# Nanobody swaps against a Bacillales transcriptional regulator

The target is a predicted transcriptional regulator from Bacillales with HTH and PUA-like domains.

Target sequence, possibly a single domain: MQNEIFISIKPVYCKKIKERKKLNEFRNYKPKNQIKRFWIYESSPTSALKYIADVSLPIEYPNKVEELADGDDRFNNGENGKYAFYIERLFQLEIPIELKELKSDFSFTPPQGFAYTSTYPNLVDFVENKIRLNRVF

Starting nanobody, numbered sequentially rather than by an antibody scheme: QVQLVESGGGLVQPGGSLRLSCAASGFTFSIAAMNWYRQVPGQGLEWVTSIFTDGSTFYADSVKGRFTVSRDNPKSTVSLQMNSLKPEDTGVYYCMAVEQRLGARFHWGQGTQVTVSS

Predicted starting complex, target first:
């Protein structure tokens, strides 16, 4: 099923998501398939697959989001992506998978945009069957 | 028409308690995540707590252990028990609903004032 993607997010924004200080993820694109889930690689210096988020259908600019948290006002001004994905739930991998293992064990390359989870079926299988997910919200 | 109506605010001394209530109508309450936000004077809107459709609850660090959120789906109500209140808890408290299956549709109440002052 191609409705889940890997994305890269900087550590400062991952922290804000976890603390509910960032409610939407903003992107310049919408994948062809409806996306239900983001698999979040936290970029340098953390450099690890760390979260999975359930997301809403995106709001497309010039439709507005509620201005509640980081980035919302800039999105509404046309200055922060074209699509806003509300983060409904967040799970944290109990054991993050660091980039070294992602590359060596799963041939994973951190996406510059996105990659469907079907691109890395062994990584998906490993996380789903071997890693406990802790619900953050 | 969707309505969220908060009640239970008031003036209370530090260390006191208040119980806020939010009565919902005009949407399917059981499929909405329910939230409390507060507007503190001179600051932006601050998330306080959420209660999800499965009953799970999450709290801002500033209120953990002092506030308890609950929901009553048959009565379409959300409650916020606030104990050990501090002056920094002063603000207008808003109930907010997010309909999880329809994208990020937000419904807001008009708010209720909580004042913690000696």
């Amino acid at each position: 099923m191609q409705n889940e993607i890997f994305i890269s997010i900087k550590p400062v924004y991952c922290k804000k998501i976890k603390e509910r200080k960032k409610l939407n993820e903003f992107r310049n694109y919408k994948p062809k398939n409806q996306i239900k889930r983001f698999w979040i690689y936290e970029s340098s210096p953390t450099s690890a697959l760390k979260y999975i988020a359930d997301v809403s259908l995106p709001i497309e600019y010039p439709n507005k989001v509620e201005e509640l948290a980081d980035g919302d006002d800039r999105f509404n001004n046309g200055e922060n992506g074209k699509y806003a994905f509300y983060i409904e739930r967040l799970f944290q991998l109990e054991i993050p998978i660091e980039l070294k293992e992602l590359k060596s064990d799963f041939s994973f390359t951190p996406p510059q945009g996105f990659a469907y989870t079907s691109t890395y079926p062994n990584l998906v299988d490993f996380v789903e069957n071997k890693i406990r997910l802790n619900r953050v919200f | 028409q969707v309505q969220l109506v908060e009640s239970g605010g008031g003036l209370v001394q530090p260390g006191g308690s208040l119980r806020l209530s939010c009565a919902a109508s005009g949407f399917t309450f059981s499929i909405a995540a329910m939230n409390w936000y507060r507007q503190v004077p001179g600051q932006g809107l601050e998330w306080v707590t959420s209660i999800f459709t499965d009953g799970s609850t999450f709290y801002a660090d500033s209120v953990k252990g002092r506030f308890t959120v609950s929901r009553d789906n048959p009565k379409s109500t959300v409650s916020l028990q606030m104990n050990s209140l501090k002056p920094e808890d002063t603000g207008v408290y808003y109930c907010m609903a997010v309909e999880q299956r329809l994208g990020a549709r937000f419904h807001w109440g008009q708010g209720t004032q909580v004042t913690v002052s000696s």

All structures and outcomes here are computed predictions, unconfirmed by experiment.

## CDR2 and the target's C-terminus

Does the binder variant with S56->R and F58->Y weaken or strengthen the predicted association? It weakens it greatly. In the starting binder, S56 hydrogen-bonds to target R135, and F58 lies against target R135, V136 and F137. The variant cannot be placed reliably. The new arginine might repel R135, but either swap could be responsible.

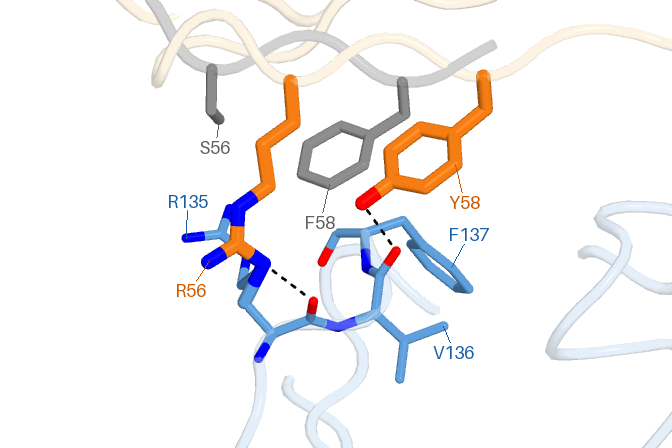
S56->R and F58->Y, with old side chains gray, new ones orange, and target R135, V136 and F137 blue. Dashes in these pictures mark polar contacts in a single prediction; the text goes by what most predictions agree on, which may be fewer bonds.

With N35->I and F58->I, is the binder expected to hold on as well as before? No, less well. Position 35 in CDR1 goes from no stable contact to grazing target Y86. Binder I58 keeps target F137 and reaches R20, but gives up R135 and V136. That lost packing may outweigh the additions.

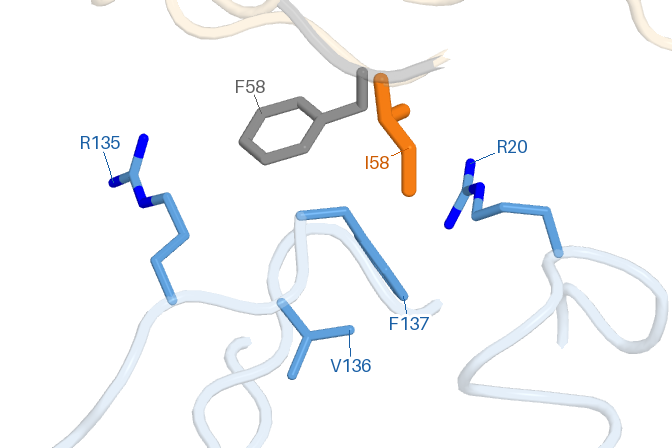
F58->I beside target R20, R135, V136 and F137.

Should F52->V with S56->D bind worse than the current lead, still the starting design? Yes, it is predicted to. Binder F52's packing against target F137 and binder S56's hydrogen bond both disappear, and the replacements only brush target R135. Binder D54 also loses its salt bridge to R135, so the extra negative charge does not appear to secure that arginine.

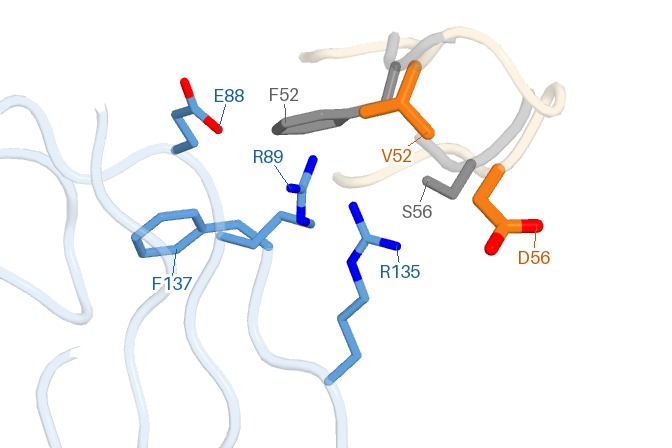
F52->V and S56->D near target E88, R89, R135 and F137.

## Hydrophobic contacts of CDR3 and CDR2

If we make S50->R and F106->R, do we lose predicted affinity? Yes, it falls sharply. Binder S50 has no lasting target contact, whereas F106 in CDR3 rests against target E66, L68 and Y86. No dependable complex emerges for the variant. A charged side chain probably suits the leucine and tyrosine poorly, though a bulky arginine at 50 could also interfere.

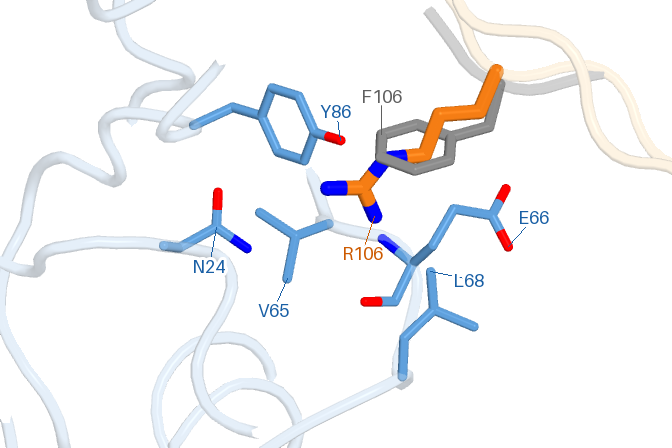
F106->R, overlaid on the earlier design's pose, with target N24, V65, E66, L68 and Y86.

What do F58->Y and F106->P do to the computed affinity? They lower it greatly. This round alters both the ring against target R135 to F137 and the ring against target E66, L68 and Y86, and the new binding arrangement is uncertain. Proline offers less surface and restricts the backbone, so it may reshape CDR3.

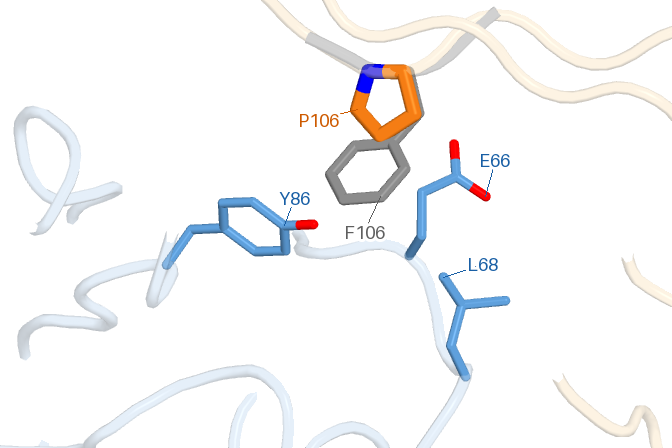
F106->P, overlaid on the earlier design's pose, with target E66, L68 and Y86.

Do V98->F and A104->G weaken or strengthen the modelled association? They weaken it considerably. Both original binder residues sit against target Y86. F98 keeps that contact and adds target E88, while binder W47 gains target F137, but G104 makes no consistent contact. Glycine may loosen the loop, or the large ring may crowd it. Added contacts do not guarantee a better design.

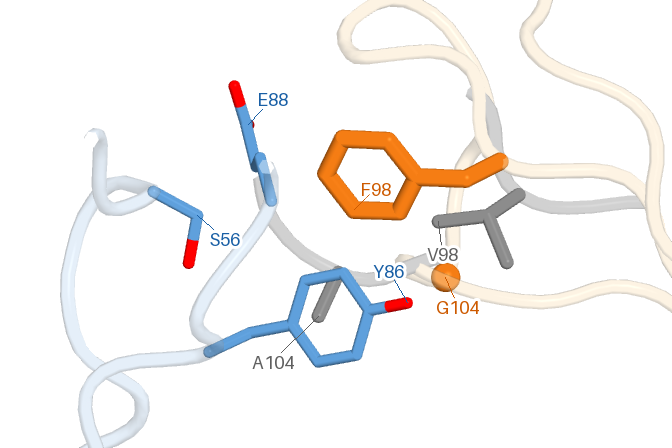
V98->F and A104->G near target S56, Y86 and E88.

Does the variant with F52->I and A104->E still hold the target as well? No, its predicted hold is far weaker. In the current lead, F52 meets target F137 and A104 meets target Y86. The variant's placement is too uncertain to read contacts from. Plausibly, isoleucine cannot reproduce a flat ring's packing, and glutamate is costly to bury where a methyl group fits.

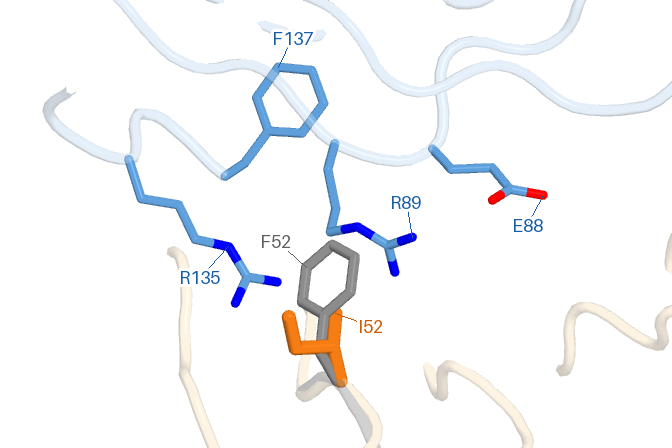
F52->I, overlaid on the earlier design's pose, with target E88, R89, R135 and F137.

## Around the target's Y86 to R89 strand

Should we expect F58->L with Q100->L to bind worse than the current lead? No, about the same, and the lead stays unchanged. Binder L58 trades the target's C-terminal residues for R20, and binder S56 loses its hydrogen bond. However, where Q100 only skims target E88 and R89, L100 settles against Y86 and E88, and binder Y37 gains target L68. These gains may offset the losses.

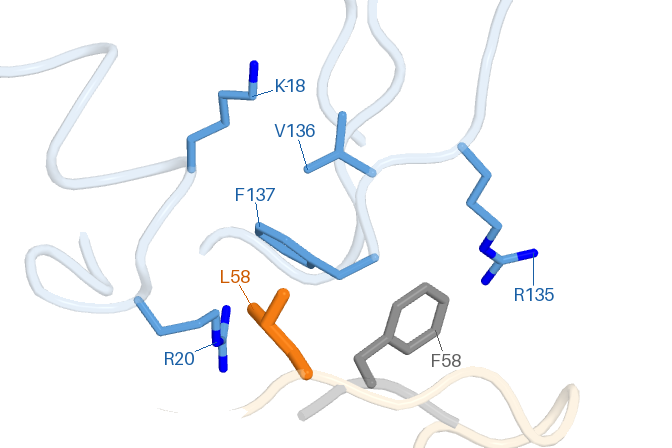
F58->L with target K18, R20, R135, V136 and F137.

If we make S50->T and Q100->N, do we lose affinity? No, the prediction is a gain, and this variant becomes the current lead. The shorter N100 replaces glutamine's glancing contacts with a hydrogen bond to target E88 and packing against target S56. T50, like the serine before it, has no steady partner on the target, and the binder's own S56 loses its hydrogen bond to R135. The bond to E88 is a likely explanation, although T50 could help indirectly.

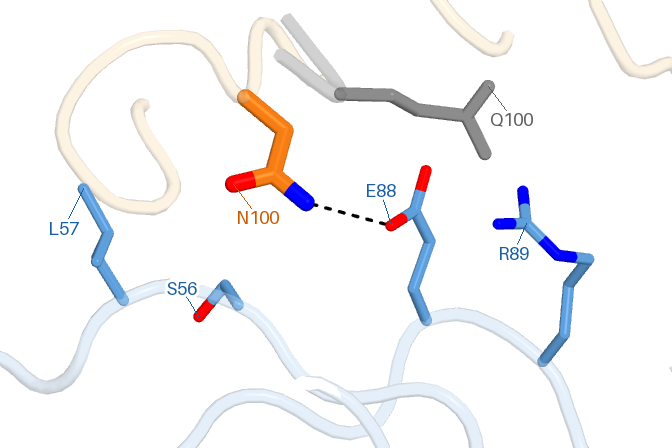
Q100->N beside target S56, L57, E88 and R89.

What do F52->M and S56->A do to this new lead's predicted affinity? They lower it. Binder F52 now spans target R89, R135 and F137, whereas methionine retains only F137. Binder position 56 just grazes R135 with either side chain. This suggests that the ring's broad face matters, since aromatic rings can lie flat against arginines.

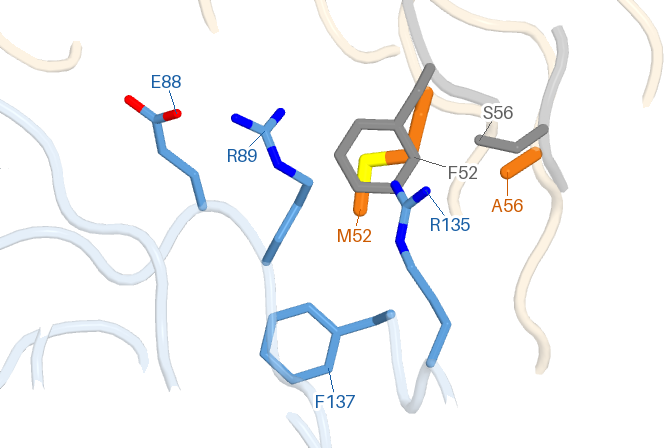
F52->M and S56->A near target E88, R89, R135 and F137.

Is the computed association weaker or stronger with V98->F and A104->I? Weaker. Both binder positions keep their contact with target Y86, while F98 adds target E88 and I104 adds target S56. The contacts alone do not explain the decline, though the larger side chains may strain a close fit.

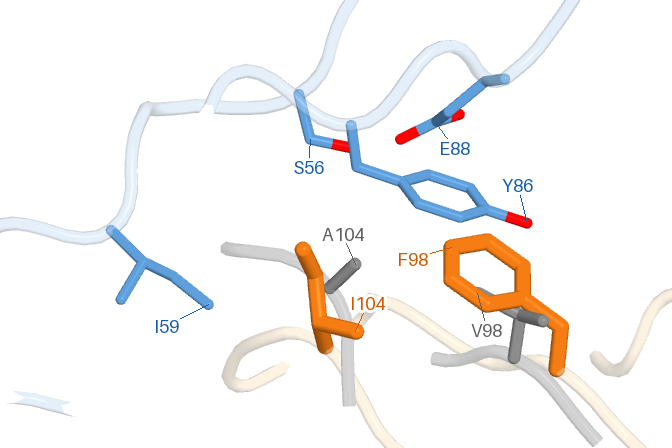
V98->F and A104->I with target S56, I59, Y86 and E88.

After A104->Y and F106->K, is the binder predicted to hold on as well as before? No, much less well. In the current lead both residues touch target Y86, and F106 also covers target E66 and L68. The variant yields no trustworthy pose. Lysine could in principle pair with E66, but losing the ring at 106, adding bulk at 104, or both seem to matter more.

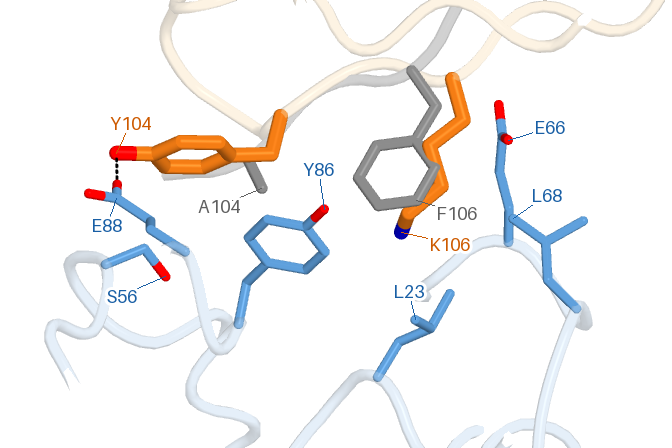
A104->Y and F106->K among target L23, S56, E66, L68, Y86 and E88.

Should F52->D with F58->Y bind worse than the current lead? Yes, its modelled binding is worse. Binder D52 exchanges packing against target R89, R135 and F137 for salt bridges to both arginines. Y58 keeps phenylalanine's contacts and adds a hydrogen bond to R135, and binder W108 gains packing against target E66. These contacts look attractive, but exposed salt bridges may not repay the cost of shedding water and losing a ring.

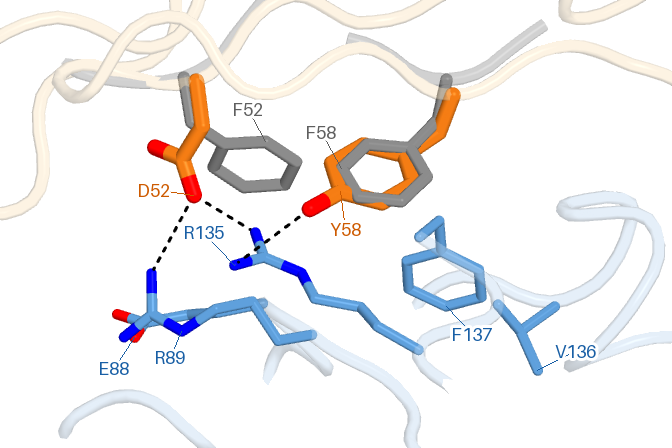
F52->D and F58->Y near target E88, R89, R135, V136 and F137.

## CDR3 and the target's loops

Do N100->T and G103->A cost affinity? No, predicted affinity rises, and both swaps join T50 in the current lead. Binder T100 keeps the hydrogen bond to target E88 and packs against Y86 and E88 instead of target S56. Where G103 hardly reaches target L57, A103 nestles against L57 and I59, and binder L102 also gains L57. Both swaps plausibly add nonpolar contact with little bulk, but their contributions cannot be separated.

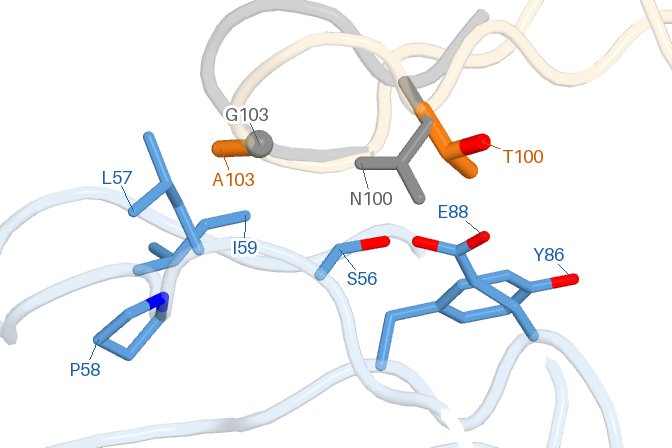
N100->T and G103->A with target S56, L57, P58, I59, Y86 and E88.

What do V98->M and F106->Q do to the expected affinity? They lower it steeply. Binder M98 still meets target Y86, as valine does, but Q106 keeps only target E66, losing L68 and Y86. In the binder's framework, L45 picks up L68 while W108 loses its hydrogen bond to E66. The missing aromatic packing is the likeliest cause.

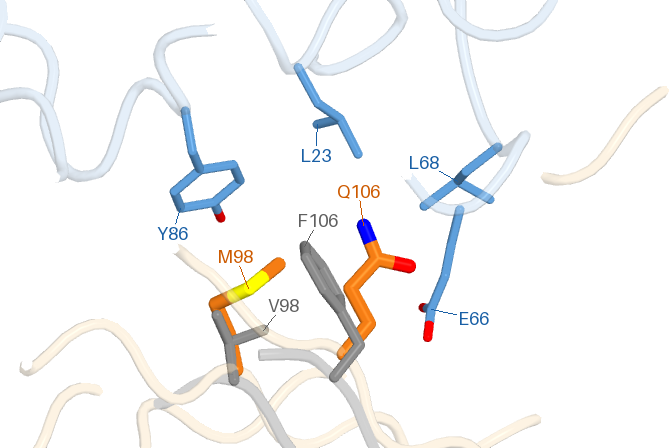
V98->M and F106->Q near target L23, E66, L68 and Y86.

## The whole interface

The best design carries S50->T, Q100->T (by way of asparagine) and G103->A. It has a confidently modelled interface and is predicted to bind far better than the start.

Its sequence: QVQLVESGGGLVQPGGSLRLSCAASGFTFSIAAMNWYRQVPGQGLEWVTTIFTDGSTFYADSVKGRFTVSRDNPKSTVSLQMNSLKPEDTGVYYCMAVETRLAARFHWGQGTQVTVSS

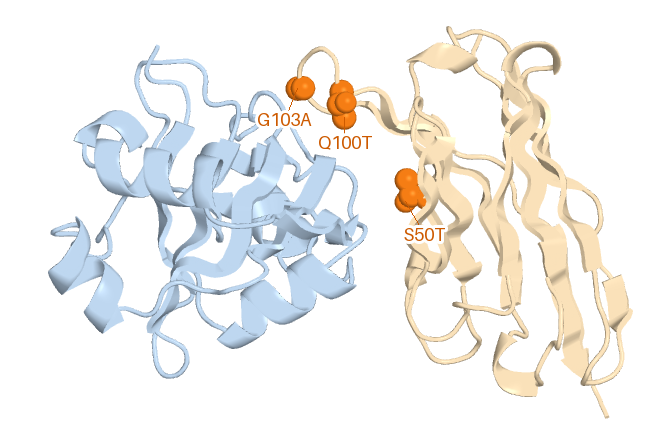
The final complex, with the target pale blue, the binder pale orange, and side chains that differ from the start as orange spheres.

Every round pairs two swaps, so single-position preferences are inferences. The predictions favor phenylalanine at binder 106, against target E66, L68 and Y86, and at binder 52, against target R89 and F137. Every variant replacing either fares worse, and far worse whenever 106 changes. Binder F58 covers the target's C-terminus, though leucine is tolerated there alongside Q100->L. From the framework, W47 rests on target R20, and W108 engages target E66 and L68.

Elsewhere in CDR3, the predictions favor compact side chains: V98 and A104 against target Y86, a short hydrogen-bond donor such as threonine at 100 for target E88, and A103 with neighboring L102 on the target's L57 and I59 patch. They argue against enlarging 98, putting glycine, charge or bulk at 104, and trading the rings at 52 and 106 for polar groups, even when an opposite charge lies nearby.